# Substitutions in a minibinder against a Roadblock/LAMTOR2 domain protein

The target was a Roadblock/LAMTOR2 domain-containing protein from a Patescibacteria bacterium.

Target sequence: MNQEAKEKKEKFQKIILSIITELIEPKKICVIVLANGRYVGIKTTEKDEEKLLKDGLFNNIKKTIVDISNKIYGKGTVTINLRGTF

Starting binder sequence: DVEDMLFLQEFLIGDAEKRGPRFRPAAERAMRELRELFRENPNPTEDQLDEIFDEYFAKVDEIEAQ

All structures and changes in binding were predicted by computation rather than measured.

## Trial 1: Phe53Trp

The binder carrying Phe53Trp underperformed the starting design in predicted binding. Phe53, in the binder's third helix, had rested against target Leu34 and Ala35, whereas the variant could not be placed reliably on the target. The larger indole ring may have been too bulky for this hydrophobic patch.

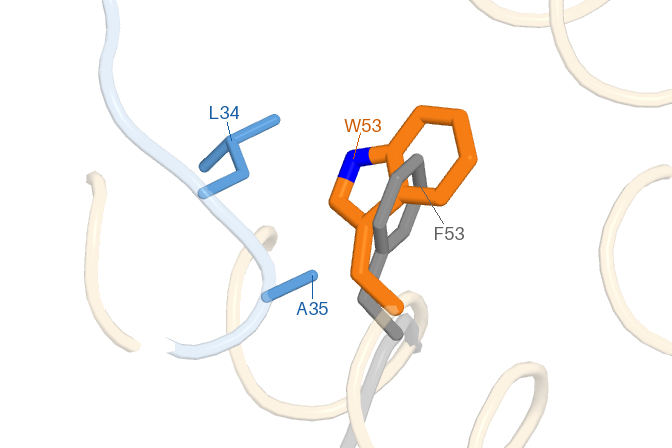
Phe53Trp, with the old side chain in gray, the new one in orange, and target Leu34 and Ala35 in blue. Each close-up shows one of several predicted models, with close polar atoms joined by dashes; some don't hold up in repeat predictions, and the text doesn't count them.

## Trial 2: Phe53Tyr

Set against the starting design, Phe53Tyr was modelled as a weaker binder. Again, no dependable binding arrangement emerged. Tyrosine adds only a hydroxyl, which suggests that the patch at target Leu34 and Ala35 tolerated extra length or polarity poorly.

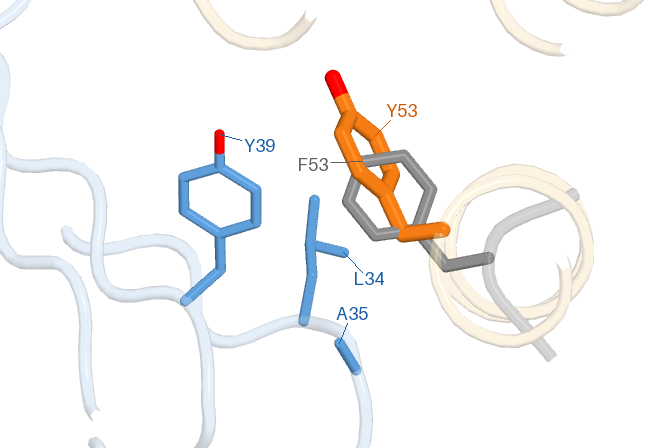
Phe53Tyr beside target Leu34, Ala35 and Tyr39.

## Trial 3: Asp1Leu

The Asp1Leu variant was predicted to bind much like the starting design and was not kept. At the binder's N-terminus, Asp1 had formed a salt bridge with target Lys43, while leucine found no lasting partner. That bridge apparently contributed little.

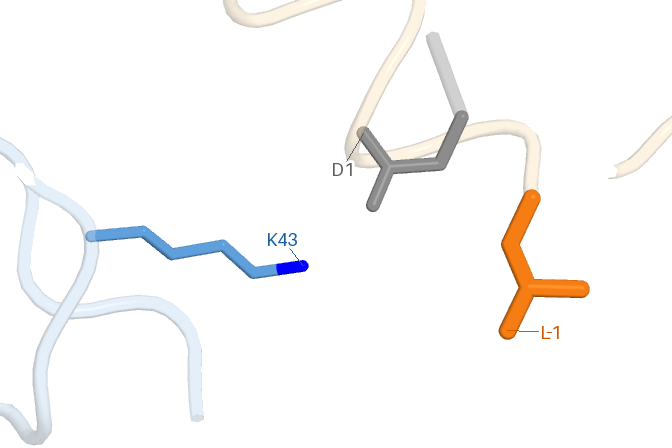
Asp1Leu beside target Lys43.

## Trial 4: Asp4Gly

For Asp4Gly, computed binding was about equal to that of the starting design, which remained the best. Glycine removed salt bridges from the first helix to target Lys43 and Arg83, and some packing elsewhere disappeared. New contacts from binder Phe7 to target Gly41 and Asn81, including a backbone hydrogen bond to the latter, may have compensated.

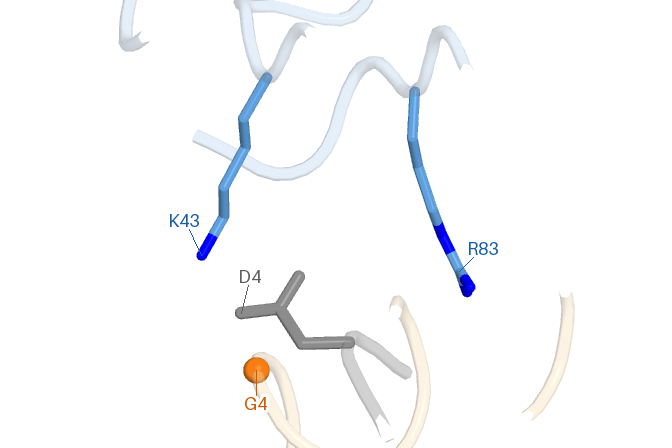
Asp4Gly with target Lys43 and Arg83.

## Trial 5: Phe53Leu

The Phe53Leu variant was expected to bind more tightly than the starting design. Leucine preserved the contacts with target Leu34 and Ala35, although binder Asp50 lost its packing against target Met1. A compact, branched side chain probably fitted this patch better than an aromatic ring. Phe53Leu was carried forward.

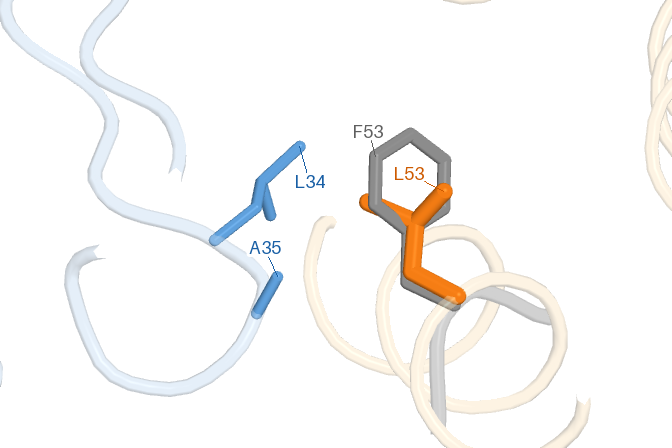
Phe53Leu beside target Leu34 and Ala35.

## Trial 6: Phe57Ile

With Phe57Ile added, the binder fell short of the best design so far in predicted binding. Both side chains reached target Ala35 and Arg38 from the third helix, and the variant even gained packing elsewhere. The contacts therefore did not explain the decline.

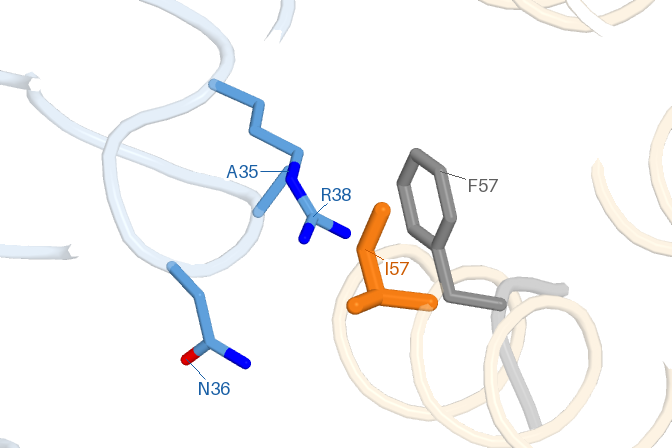
Phe57Ile with target Ala35, Asn36 and Arg38.

## Trial 7: Asp50Phe

Compared with the best design so far, Asp50Phe was modelled as a far weaker binder. In the third helix, Asp50 had formed a salt bridge with target Lys9, packed against target Leu34 and hydrogen-bonded to the backbone of target Ala35. Phenylalanine can make neither polar interaction, which probably explains why the variant had no reliable placement.

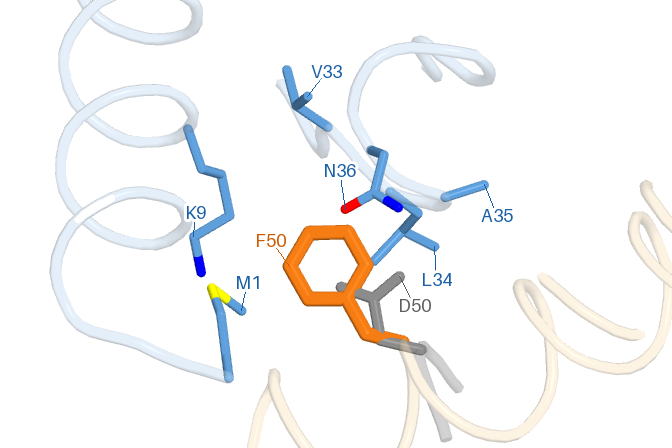
Asp50Phe among target Met1, Lys9, Leu34 and Ala35.

## Trial 8: Leu8Phe

The Leu8Phe variant was predicted to bind more weakly than the best design so far. This first-helix position still touched target Leu34 and Tyr39, but binder Asp1, Phe11 and Leu49 lost their respective contacts with target Lys43, Arg38 and Leu34. Accommodating the ring may have shifted the surrounding interface.

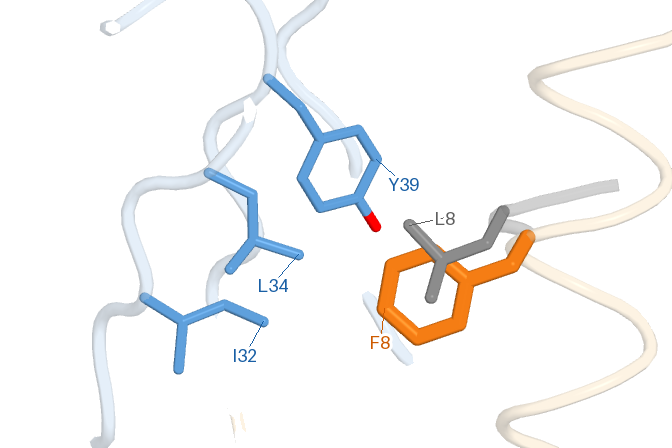
Leu8Phe with target Ile32, Leu34 and Tyr39.

## Trial 9: Glu46Ser

For Glu46Ser, computed binding was better than that of the best design so far. Glu46, in the third helix, had formed a salt bridge with target Lys9 and touched target Ile32. Serine instead hydrogen-bonded to that lysine, which gained a salt bridge from binder Asp47. Binder Asp4 and Phe11 also gained packing against target Arg83 and Ala35, respectively. The shorter side chain may have let its neighbours settle more favorably. Glu46Ser was carried forward alongside Phe53Leu.

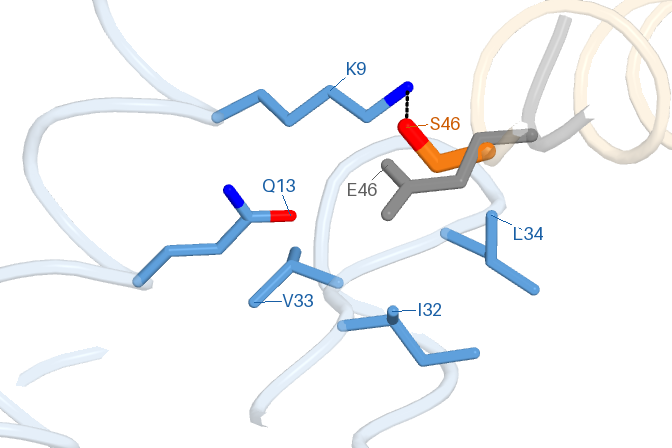
Glu46Ser with target Lys9, Gln13 and Ile32.

## Trial 10: Phe11Ser

The Phe11Ser variant was expected to bind far less tightly than the best design so far. From the first helix, Phe11 had spanned target Ala35, Arg38, Tyr39 and Thr79. Serine retained only Tyr39 among these and hydrogen-bonded to target Asn81. Binder Asp15 and Arg19 also gained hydrogen bonds, but these apparently could not replace the ring's broad packing.

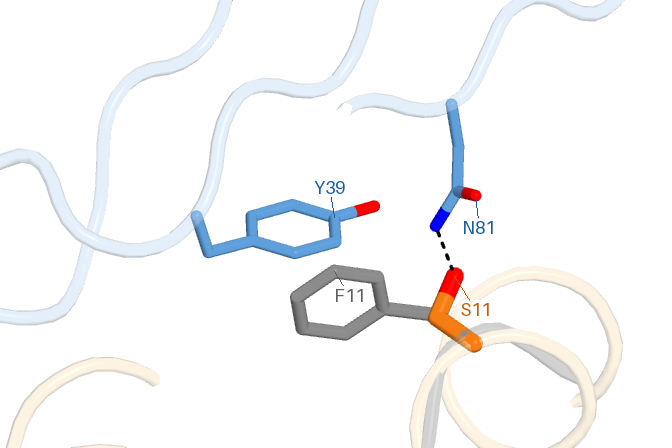
Phe11Ser with target Tyr39 and Asn81, the old binder superimposed on the new pose.

## Trial 11: Asp47Thr

The binder carrying Asp47Thr roughly matched the best design so far in predicted binding and was not kept. Threonine gave up the third-helix aspartate's salt bridge to target Lys9 without making a stable contact of its own. The bridge seemed dispensable, perhaps because binder Ser46 and Asp50 still engaged that lysine.

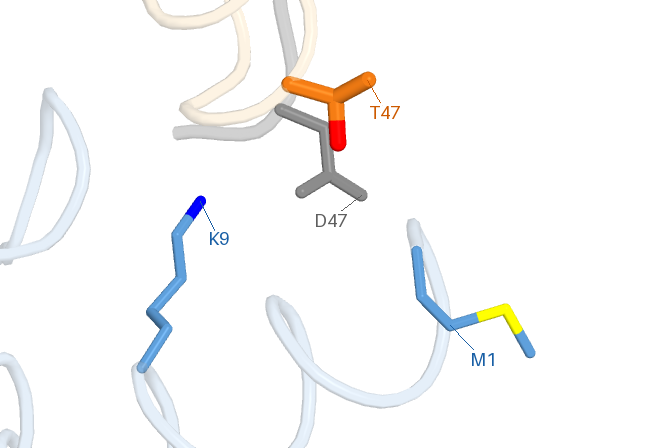
Asp47Thr beside target Met1 and Lys9.

## Trial 12: Asp54Leu

Set against the best design so far, Asp54Leu was modelled as a weaker binder. Asp54, in the third helix, had only grazed target Met1, Ala35 and Asn36. Leucine packed against that alanine, but binder Asp4, Phe7 and Leu8 lost contacts with target Arg83, Asn81 and Leu34, respectively. These first-helix losses may have outweighed the gains here and elsewhere.

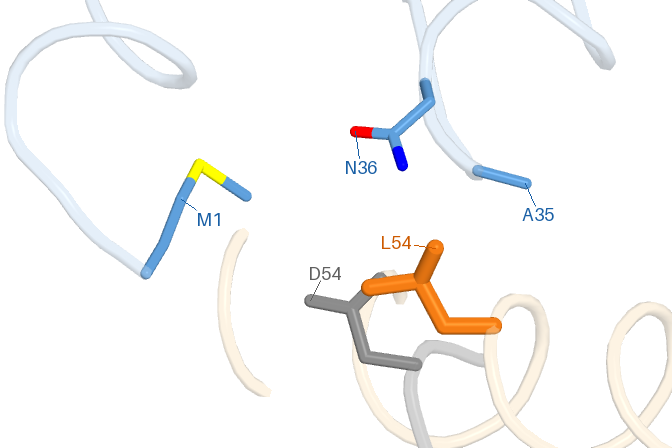
Asp54Leu with target Met1, Ala35 and Asn36.

## Trial 13: Phe57Ala

The Phe57Ala variant was predicted to bind far more weakly than the best design so far. Alanine reached target Ala35 but not target Arg38, which paired with binder Asp61 instead. Binder Ser46 and Asp47 lost their links to target Lys9, and binder Asp50 lost its hydrogen bond to the target backbone. Together with Phe57Ile, this suggested that the aromatic ring helped seat the third helix.

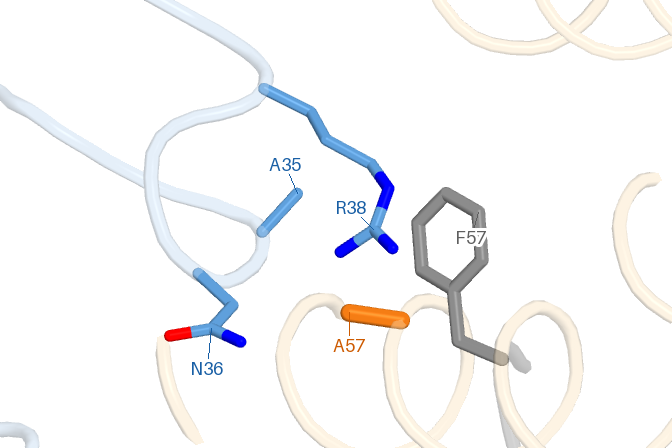
Phe57Ala with target Ala35, Asn36 and Arg38.

## Trial 14: Leu53Met

For Leu53Met, computed binding was far worse than that of the best design so far. Methionine only brushed target Leu34 and Ala35, where leucine had packed, and binder Phe11 also lost contact with that alanine. Hydrophobicity alone thus seemed insufficient, since a flexible, unbranched chain did not reproduce leucine's fit.

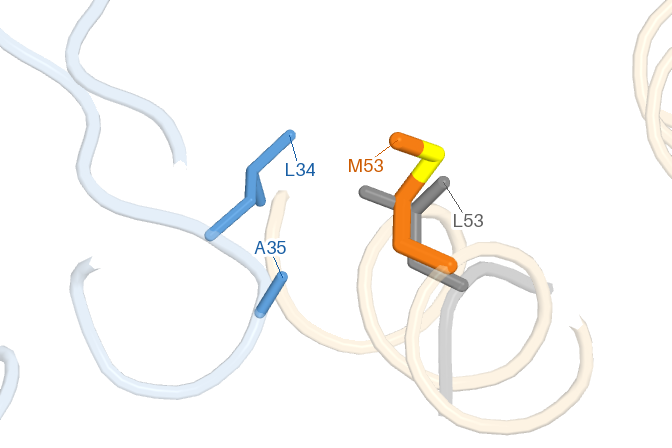
Leu53Met beside target Leu34 and Ala35.

## Trial 15: Phe7Leu

The Phe7Leu variant was expected to bind more tightly than the best design so far. Leucine kept this first-helix position's contacts with target Asn81 and Arg83, while binder Asp4 stopped packing against that arginine. The contacts offered no clear reason for the gain. Phe7Leu was carried forward with Glu46Ser/Phe53Leu.

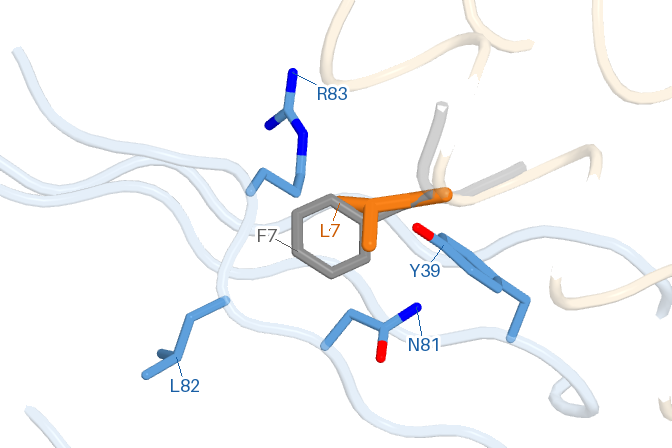
Phe7Leu with target Tyr39, Asn81, Leu82 and Arg83.

## Trial 16: Asp50Phe

Introduced into the updated binder, Asp50Phe fell far short of the best design so far in predicted binding. Aspartate had packed against target Met1 and Leu34 while engaging target Lys9 and the Ala35 backbone. Once more the variant could not be placed with confidence, reinforcing the inference that Asp50 was a polar anchor.

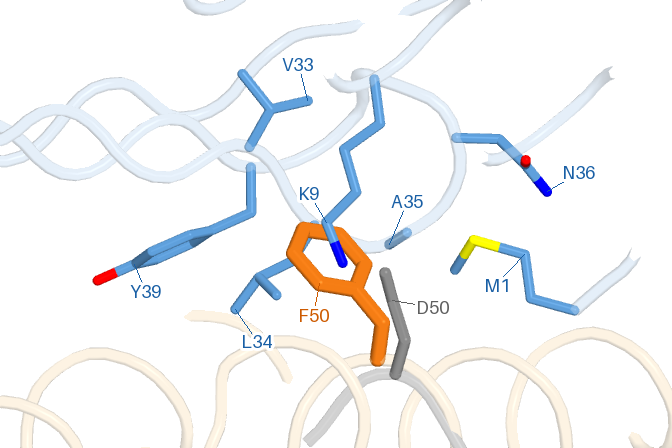
Asp50Phe superimposed on the earlier design's pose, with target Met1, Lys9, Leu34 and Ala35.

## Trial 17: Lys18Gln

Compared with the best design so far, Lys18Gln was modelled as a roughly equivalent binder and was not kept. Lys18, in the first helix, had no persistent target contact, and glutamine only skimmed target Thr77. The position probably lay too far toward the edge to matter much.

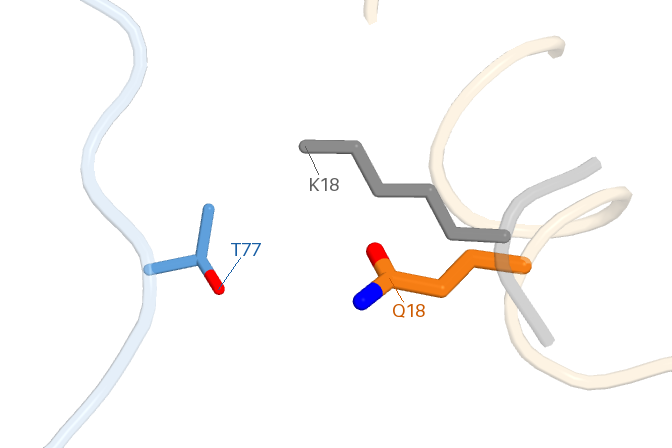
Lys18Gln beside target Thr77.

## The final design

The best design overall was Phe7Leu/Glu46Ser/Phe53Leu. It was predicted to bind far better than the starting design, and its interface was modelled with confidence.

Final binder sequence: DVEDMLLLQEFLIGDAEKRGPRFRPAAERAMRELRELFRENPNPTSDQLDEILDEYFAKVDEIEAQ

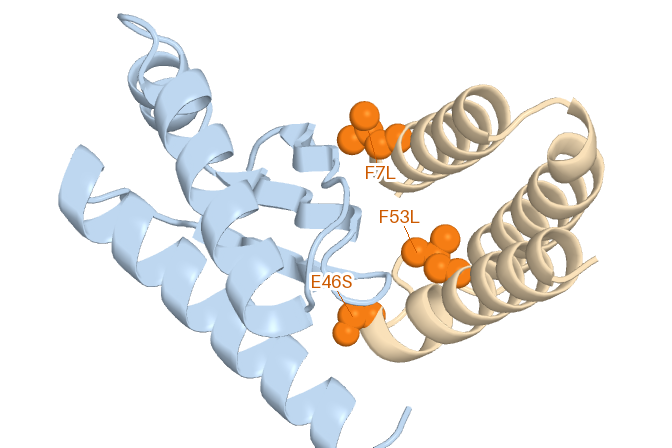
The final complex, with the target in pale blue, the binder in pale orange and the side chains that differ from the start as orange spheres.

## What this target wants from a binder

The predictions favored closely fitted hydrophobic side chains around target Leu34, Ala35, Arg38 and Tyr39. On the binder, aromatic rings suited positions 11 and 57, where small replacements were very costly. Leucine was preferred to phenylalanine at positions 8 and 53, and at position 7 against target Asn81 and Arg83. Position 53 was especially selective, with tryptophan, tyrosine and methionine all disfavored.

The favored polar arrangement centred on binder Asp50, which engaged both target Lys9 and the target backbone at Ala35, supported by a small hydrogen-bonding serine at position 46. The salt bridges from binder Asp1, Asp4 and Asp47 could each be removed singly with little predicted effect.

The predictions argued against trading Asp50 or Asp54 for hydrophobic bulk, shrinking Phe11 or Phe57, or placing rings where leucine already fitted.